The target is a protein kinase domain-containing protein from Anopheles.

Target sequence: MDDLLQAGHVVKERWKVLKKIGGGGFGEIYEGQDLITREQVALKVESARQPKQVLKMEVAVLKKLQGKEHICRFIGCGRNDRFNYVVMQLQGKNLAELRRSQARGAFSLSTTLRIGLQILKSIESIHSVGFLHRDIKPSNFAIGRLPLTSRRIYMLDFGLARQYTTGTGEVRCPRAAAGFRGTVR

Starting binder: MARDVYRRAQKLLRKFLRKDNGDIKDVLEAFDREWKDSSKKYSKKAAYVFVFSIFEIFDEIVEFLFTKKR

Predicted starting complex, target first:
Amino acid sequence: MDDLLQAGHVVKERWKVLKKIGGGGFGEIYEGQDLITREQVALKVESARQPKQVLKMEVAVLKKLQGKEHICRFIGCGRNDRFNYVVMQLQGKNLAELRRSQARGAFSLSTTLRIGLQILKSIESIHSVGFLHRDIKPSNFAIGRLPLTSRRIYMLDFGLARQYTTGTGEVRCPRAAAGFRGTVR
Amino acid sequence: MARDVYRRAQKLLRKFLRKDNGDIKDVLEAFDREWKDSSKKYSKKAAYVFVFSIFEIFDEIVEFLFTKKR
């Protein structure tokens, strides 16, 4: 299957593609370099021709979340007749990868609870701007790449997010399949 | 109102972090109890969506992180 970008490709005369690092959702993720700042970046790309496109939602939510502790920095976005793209701060291993790398193949209880606190804060953050993430799972949280962020996790992938409030602040109807665990009272 | 649920969940996690000898089963039970109490209290659609998003999905992630790969 043909990749949307190749190593060496320069997006918008600024972001040089280095290598493909994933294929989350219905898009592709590349590691790249910002030719202006020299910073390493993540480029998420989706075909302009595919029937389900999610990067518009991802950009909208990511922008609303800027400044929150567990959210990657937004760098840029755009589109052309071949693909849509968003550029953001590159992070390290996701929690599924990090869990596998542990000595017993899992985290200790204390580490699990510390990660849990950060996940809760991340969920609070996206809810505070009126959205549900809708794809919360270990692979959508990654550890930072810098020494100062080596114990900080970042929430990723807002492409499936859904606004749960209207423009007037009213809550939208929940999904029927959301279940009412504990509601049989 | 929904912000209160996040603070209660965080408080539960911090409580278990202090105990040194906690069991993941006790943590999950405490969250399930909090979920049931919150769903009674917040029967409106808005509050229910919040409570569901936090507790059901969060429990699965916490158990995954602690449990050895199957």

All structures here are computed models of target and binder together, and every binding outcome is a prediction drawn from them, not a measurement.

## Round 1: position 50

The mutation p.Phe50Tyr adds a hydroxyl to a ring in the binder's third helix that rests against target His127 and Tyr164. Per the model, it probably boosts affinity, and the variant becomes the incumbent, the best design so far.

The binder shifts, and Tyr50 lies against target Leu132, Tyr164, Val171 and Pro174, hydrogen bonding to the backbone of Arg172 and Cys173. The hydroxyl likely anchors the ring to this loop, which phenylalanine cannot do.

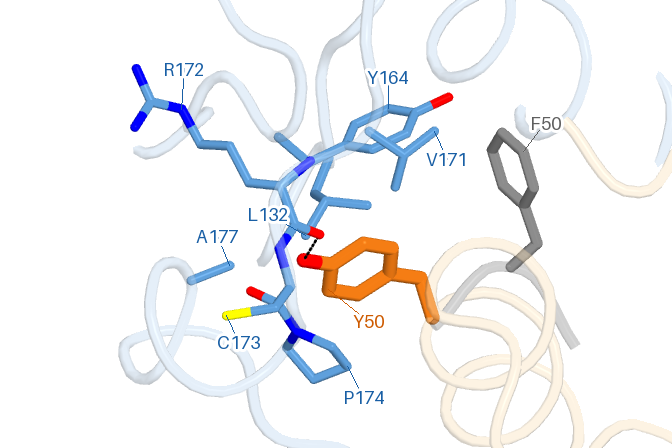
p.Phe50Tyr beside target Leu132, Tyr164 and Val171 to Pro174, with the old side chain gray, the new one orange and target residues blue. These views use one predicted model apiece and draw its polar contacts as dashes; the description keeps to bonds found in a majority of the models.

## Round 2: position 64

Binder Phe64, late in helix 3, contacts target Ala96, Arg99 and Pro138, and its backbone hydrogen bonds to Arg99. The p.Phe64Asp variant is predicted to engage the target less strongly than the incumbent and is dropped.

Asp64 keeps the backbone bond and forms a salt bridge with Arg99, but leaves Ala96, while binder Thr67 loses its own bond to Arg99. An exposed charge pair probably cannot repay the loss of the ring's packing.

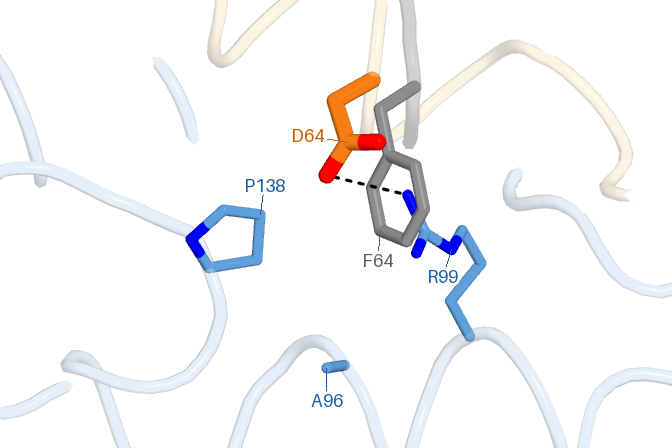
p.Phe64Asp with target Ala96, Arg99 and Pro138.

## Round 3: position 68

The mutation p.Lys68Leu alters the binder's tail, where lysine leans on target Arg104. It is predicted to be detrimental to binding and is not kept.

Leu68 finds no lasting partner. The binder moves, and its Tyr50 loses target Pro174 and the bond to Arg172. These distant losses may account for the result, though why they follow is unclear.

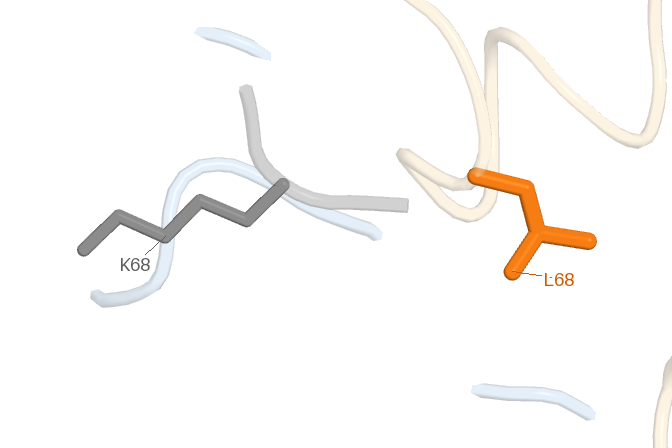
p.Lys68Leu, with the old binder laid onto the new pose and no target residue near enough to draw.

## Round 4: positions 58, 64 and 66

Helix 3 receives p.Phe58Val/p.Phe64Glu/p.Phe66Ala. Phe58 covers target Gly116, Ile119 and Leu120, and Phe64 meets Ala96, Arg99 and Pro138. Phe66 touches target Ser108, Leu109 and Thr112, with a backbone bond to Arg104. Predicted affinity sinks far below the incumbent's, and the variant is discarded.

No reliable complex emerges. Removing so much aromatic surface plausibly strips the helix of its grip, but no single mutation can be blamed.

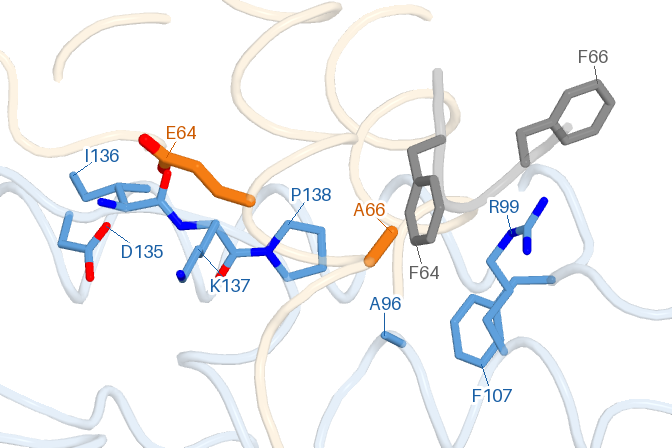
p.Phe66Ala and p.Phe64Glu near target Ala96, Arg99, Phe107 and Pro138, with the variant laid onto the earlier pose.

## Round 5: positions 46, 49 and 66

In p.Ala46Pro/p.Val49Pro/p.Phe66Ala, the first two mutations sit where a binder loop enters helix 3, and both old residues touch target Pro174. The third removes the ring lying against target Ser108, Leu109 and Thr112. Per the model, the combination probably raises affinity, and it becomes the incumbent.

Pro46 meets target Val171, Pro49 stays on Pro174, and Ala66 retains only Thr112. Binder Lys68 also leaves target Arg104. Prolines may stiffen the entry to the helix, but credit cannot be divided. Evidently this design can do without the ring at 66.

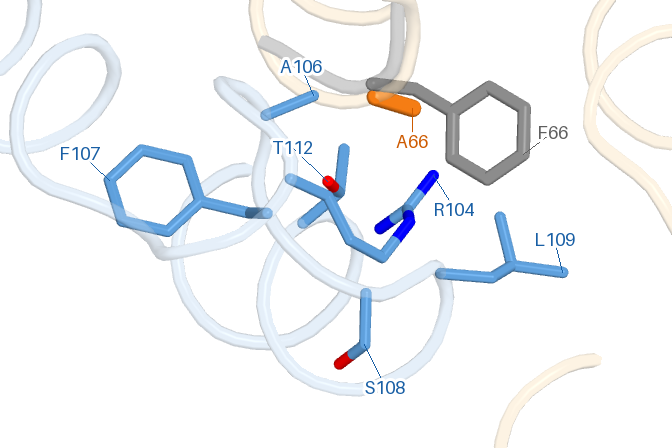
p.Phe66Ala near target Arg104, Ser108, Leu109 and Thr112.

## Round 6: positions 13, 17 and 46

Next comes p.Leu13Ile/p.Leu17Ser/p.Pro46Val. In binder helix 1, Leu13 contacts target Leu113, Gly116 and Leu117, and Leu17 contacts Ser110, Leu113 and Arg114. Pro46 rests on target Val171. The variant is predicted to bind far less strongly than the incumbent, which stays.

Ile13 no longer reaches Gly116, Ser17 only grazes Leu113, and Val46 just brushes Pro174. Binder Phe58 also loses target Ile119 and Leu120. Together, the mutations probably loosen the hydrophobic packing along the target helix.

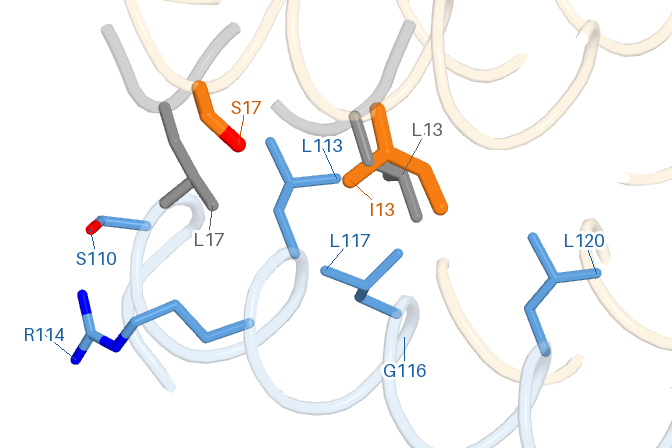
p.Leu13Ile and p.Leu17Ser facing target Ser110, Leu113, Arg114, Gly116 and Leu117.

## Round 7: position 9

The mutation p.Ala9Val enlarges a helix 1 residue that scarcely reaches target Leu120. It is predicted to be roughly neutral for binding, so the incumbent stands.

Val9 does settle against Leu120, but other contacts reshuffle: binder Gln10 leaves target Leu117, and binder Val27 leaves target Leu113. Gains and losses appear to cancel.

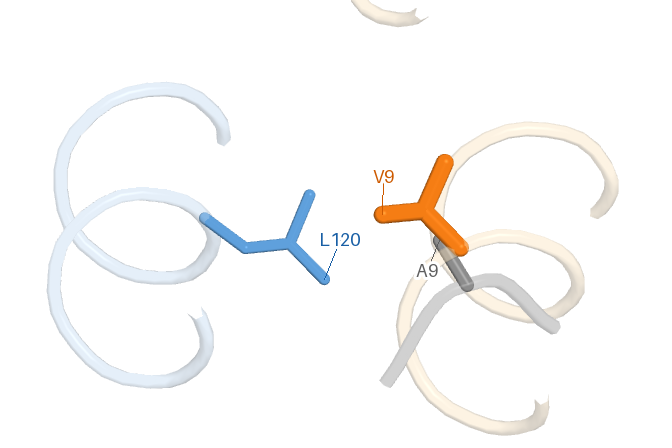
p.Ala9Val beside target Leu120.

## Round 8: positions 17, 50 and 58

The set p.Leu17Lys/p.Tyr50Arg/p.Phe58Thr changes the leucine on target Ser110, Leu113 and Arg114, the tyrosine bonded to Arg172 and Cys173, and the ring over Gly116, Ile119 and Leu120. Affinity probably falls far below the incumbent's, and the set is rejected.

The model cannot place this variant with confidence. Charged or polar groups likely suit these largely nonpolar patches poorly, although their separate costs are unknown.

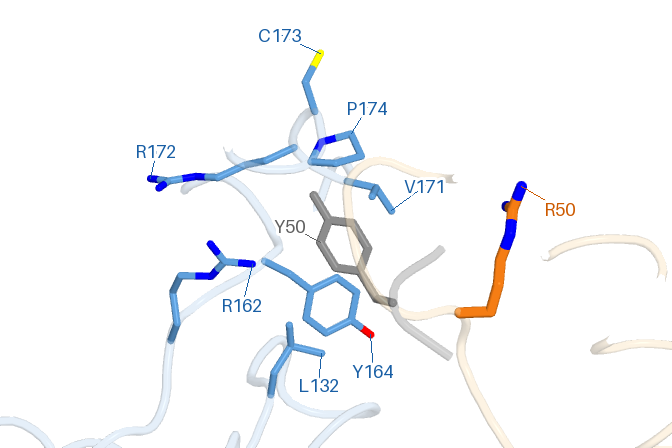
p.Tyr50Arg near target Leu132, Tyr164 and Val171 to Pro174, with the variant laid onto the earlier pose.

## Round 9: position 50

With p.Tyr50His, a smaller ring replaces the one that contacts target Leu132, Tyr164, Val171 and Pro174 and bonds to the loop backbone. Per the model, this probably lowers affinity, and tyrosine is retained.

His50 keeps Leu132, Tyr164 and Pro174 but loses Val171 and the hydrogen bonds. Phenylalanine lacks those bonds too, suggesting that the site rewards a ring whose polar tip reaches the backbone.

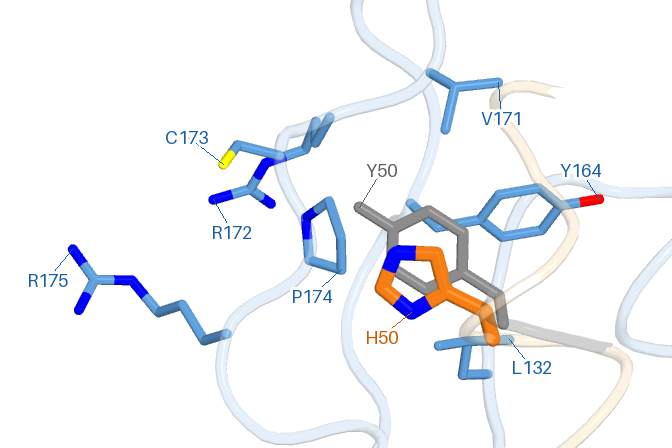
p.Tyr50His among target Leu132, Tyr164 and Val171 to Pro174.

## Round 10: position 23

The mutation p.Asp23Asn removes a charge from the loop between binder helices 1 and 2, where aspartate lightly touches target Leu109. The variant is predicted to engage the target much less strongly than the incumbent and is set aside.

Asn23 has no stable contact, the binder shifts, and its Phe58 loses target Leu120. The contacts do not explain so large an effect. Aspartate may stabilize the start of helix 2, as it often does in proteins.

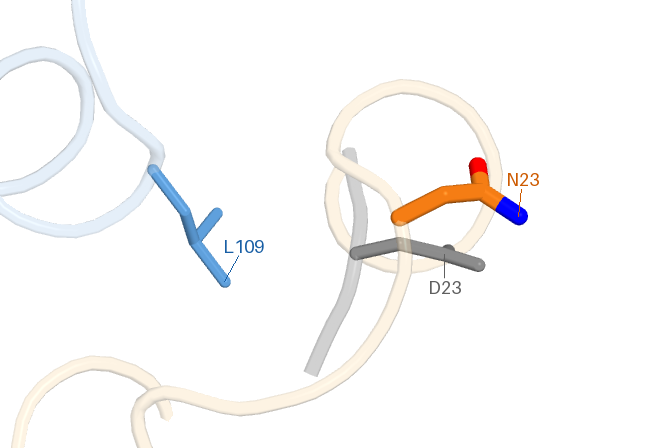
p.Asp23Asn near target Leu109.

## Round 11: position 57

Binder Ile57, in helix 3, sits against target Ile136, and p.Ile57Val shortens it by one carbon. The mutation is predicted to be about neutral for binding and is not adopted.

Val57 still contacts Ile136, so either branched hydrophobic side chain seems sufficient.

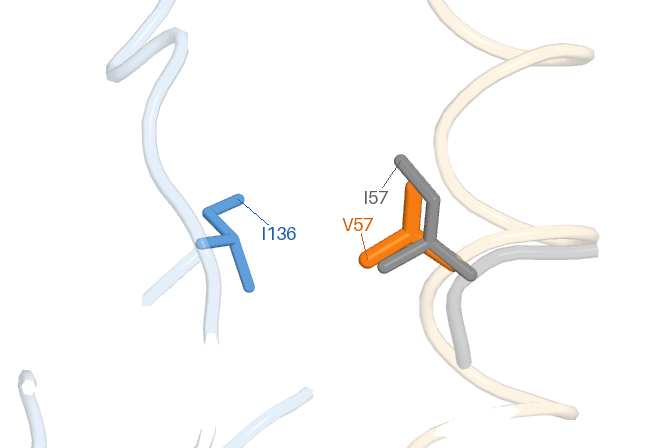
p.Ile57Val against target Ile136.

## Round 12: positions 14, 61 and 64

This round combines p.Arg14Leu/p.Ile61Val/p.Phe64Tyr. Binder Arg14 lies on target Leu117, Ile61 on Ile136, Lys137 and Pro138, and Phe64 on Arg99 and Pro138. Predicted affinity drops well below that of the incumbent, which remains in place.

Leu14 keeps Leu117, but the binder repositions, with Val61 moving to target Phe107 and Tyr64 barely reaching Gly105. Losing the hold around Pro138 is a likely cause, though which mutation triggers it is unresolved.

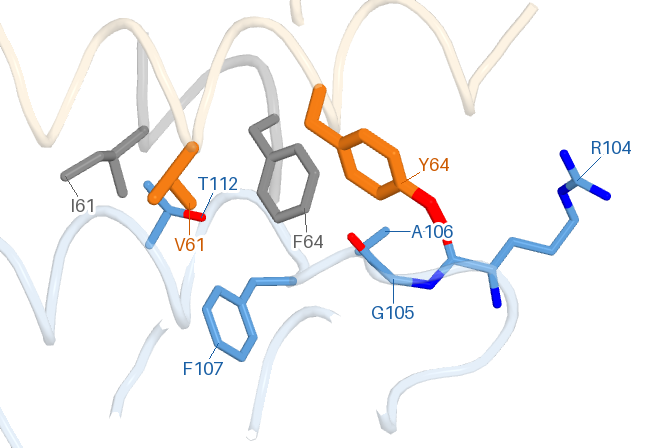
p.Phe64Tyr and p.Ile61Val near target Gly105 and Phe107, with the old binder laid onto the new pose.

## Round 13: positions 16, 57 and 65

The mutations are p.Phe16Asp/p.Ile57Leu/p.Leu65Arg. Binder Phe16 skims target Leu113, and Ile57 meets Ile136. Leu65 nestles among target Leu95, Phe107, Thr112 and Ile115, sharing a backbone hydrogen bond with Phe107. Per the model, the trio probably lowers affinity sharply, and it is not carried forward.

No dependable binding arrangement appears. Arginine in a hydrophobic pocket is a natural suspect, but Asp16 could also disturb the binder's fold, and Leu57 is untested alone.

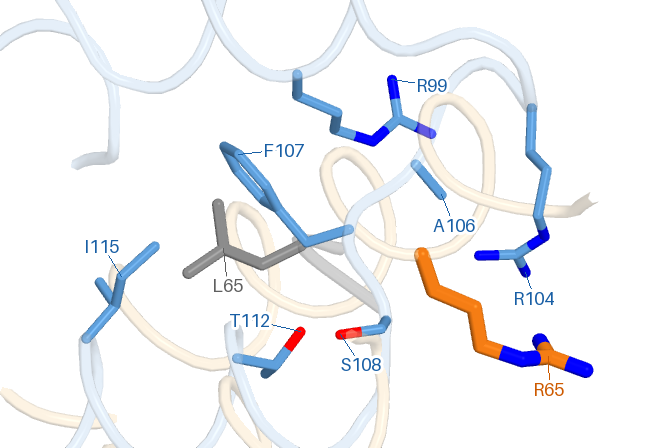
p.Leu65Arg near target Phe107, Thr112 and Ile115, with the variant laid onto the earlier pose.

## Round 14: position 69

In the binder's tail, p.Lys69Arg replaces a residue in marginal contact with target Arg99. The variant is expected to bind about as strongly as the incumbent, which is kept.

Arg69 is just as peripheral and carries the same charge, which probably explains the indifference.

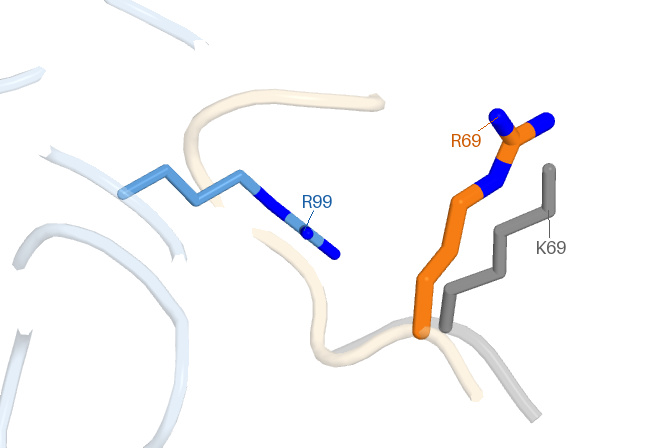
p.Lys69Arg near target Arg99.

## Round 15: position 13

The mutation p.Leu13Asp puts a carboxylate where leucine contacts target Leu113, Gly116 and Leu117. It is predicted to be severely detrimental to binding, and the incumbent holds.

The model yields no trustworthy complex. Here the effect belongs to one mutation, probably because it removes hydrophobic packing and confronts a nonpolar surface with an unpaired charge.

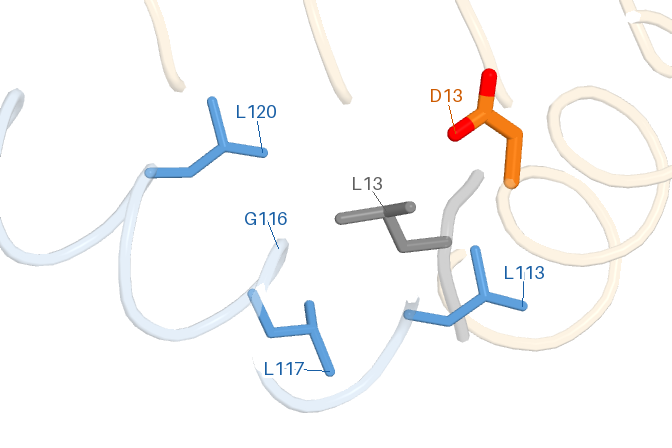
p.Leu13Asp facing target Leu113, Gly116, Leu117 and Leu120, with the variant laid onto the earlier pose.

## What the predictions favor

The best design comes from round 5 and carries p.Ala46Pro/p.Val49Pro/p.Phe50Tyr/p.Phe66Ala. Its interface is modeled with confidence, and its predicted binding is far better than that of the starting binder.

Final binder: MARDVYRRAQKLLRKFLRKDNGDIKDVLEAFDREWKDSSKKYSKKPAYPYVFSIFEIFDEIVEFLATKKR

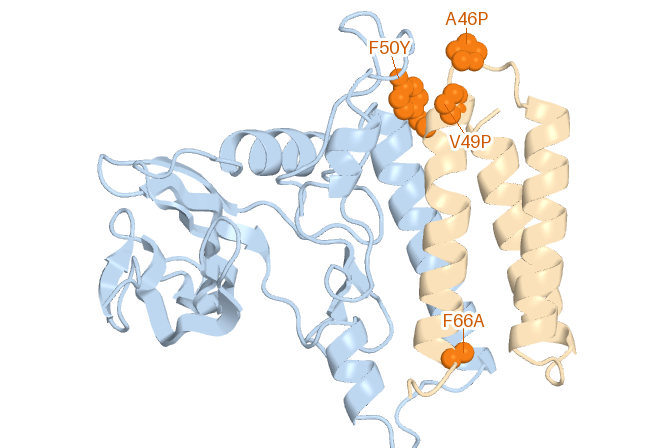
The final complex, with the target pale blue, the binder pale orange and side chains that differ from the start as orange spheres.

The predictions favor hydrophobic cover for the target helix around Leu113 to Leu120, supplied by binder Leu13, Leu17 and Phe58, with the clearest evidence at 13. Further along this helix, binder Tyr6 and Gln10, both untested, hydrogen bond to target His127 and Glu124, respectively.

At binder position 50, tyrosine is preferred over phenylalanine and histidine, apparently because it both packs and bonds to the target loop backbone. Prolines at 46 and 49 and alanine at 66 are favored as a group. Isoleucine or valine serves at 57. Binder Ile61 and Phe64 cover the area around target Pro138, and Leu65 fills the pocket by target Phe107, although 61 and 65 are varied only in combinations.

The modeled outcomes argue against placing charges on nonpolar patches, trading the ring at 64 for a salt bridge, or shrinking several hydrophobic anchors at once. They also favor keeping binder Asp23 and Lys68, a reminder that a residue with little target contact is not always free to change.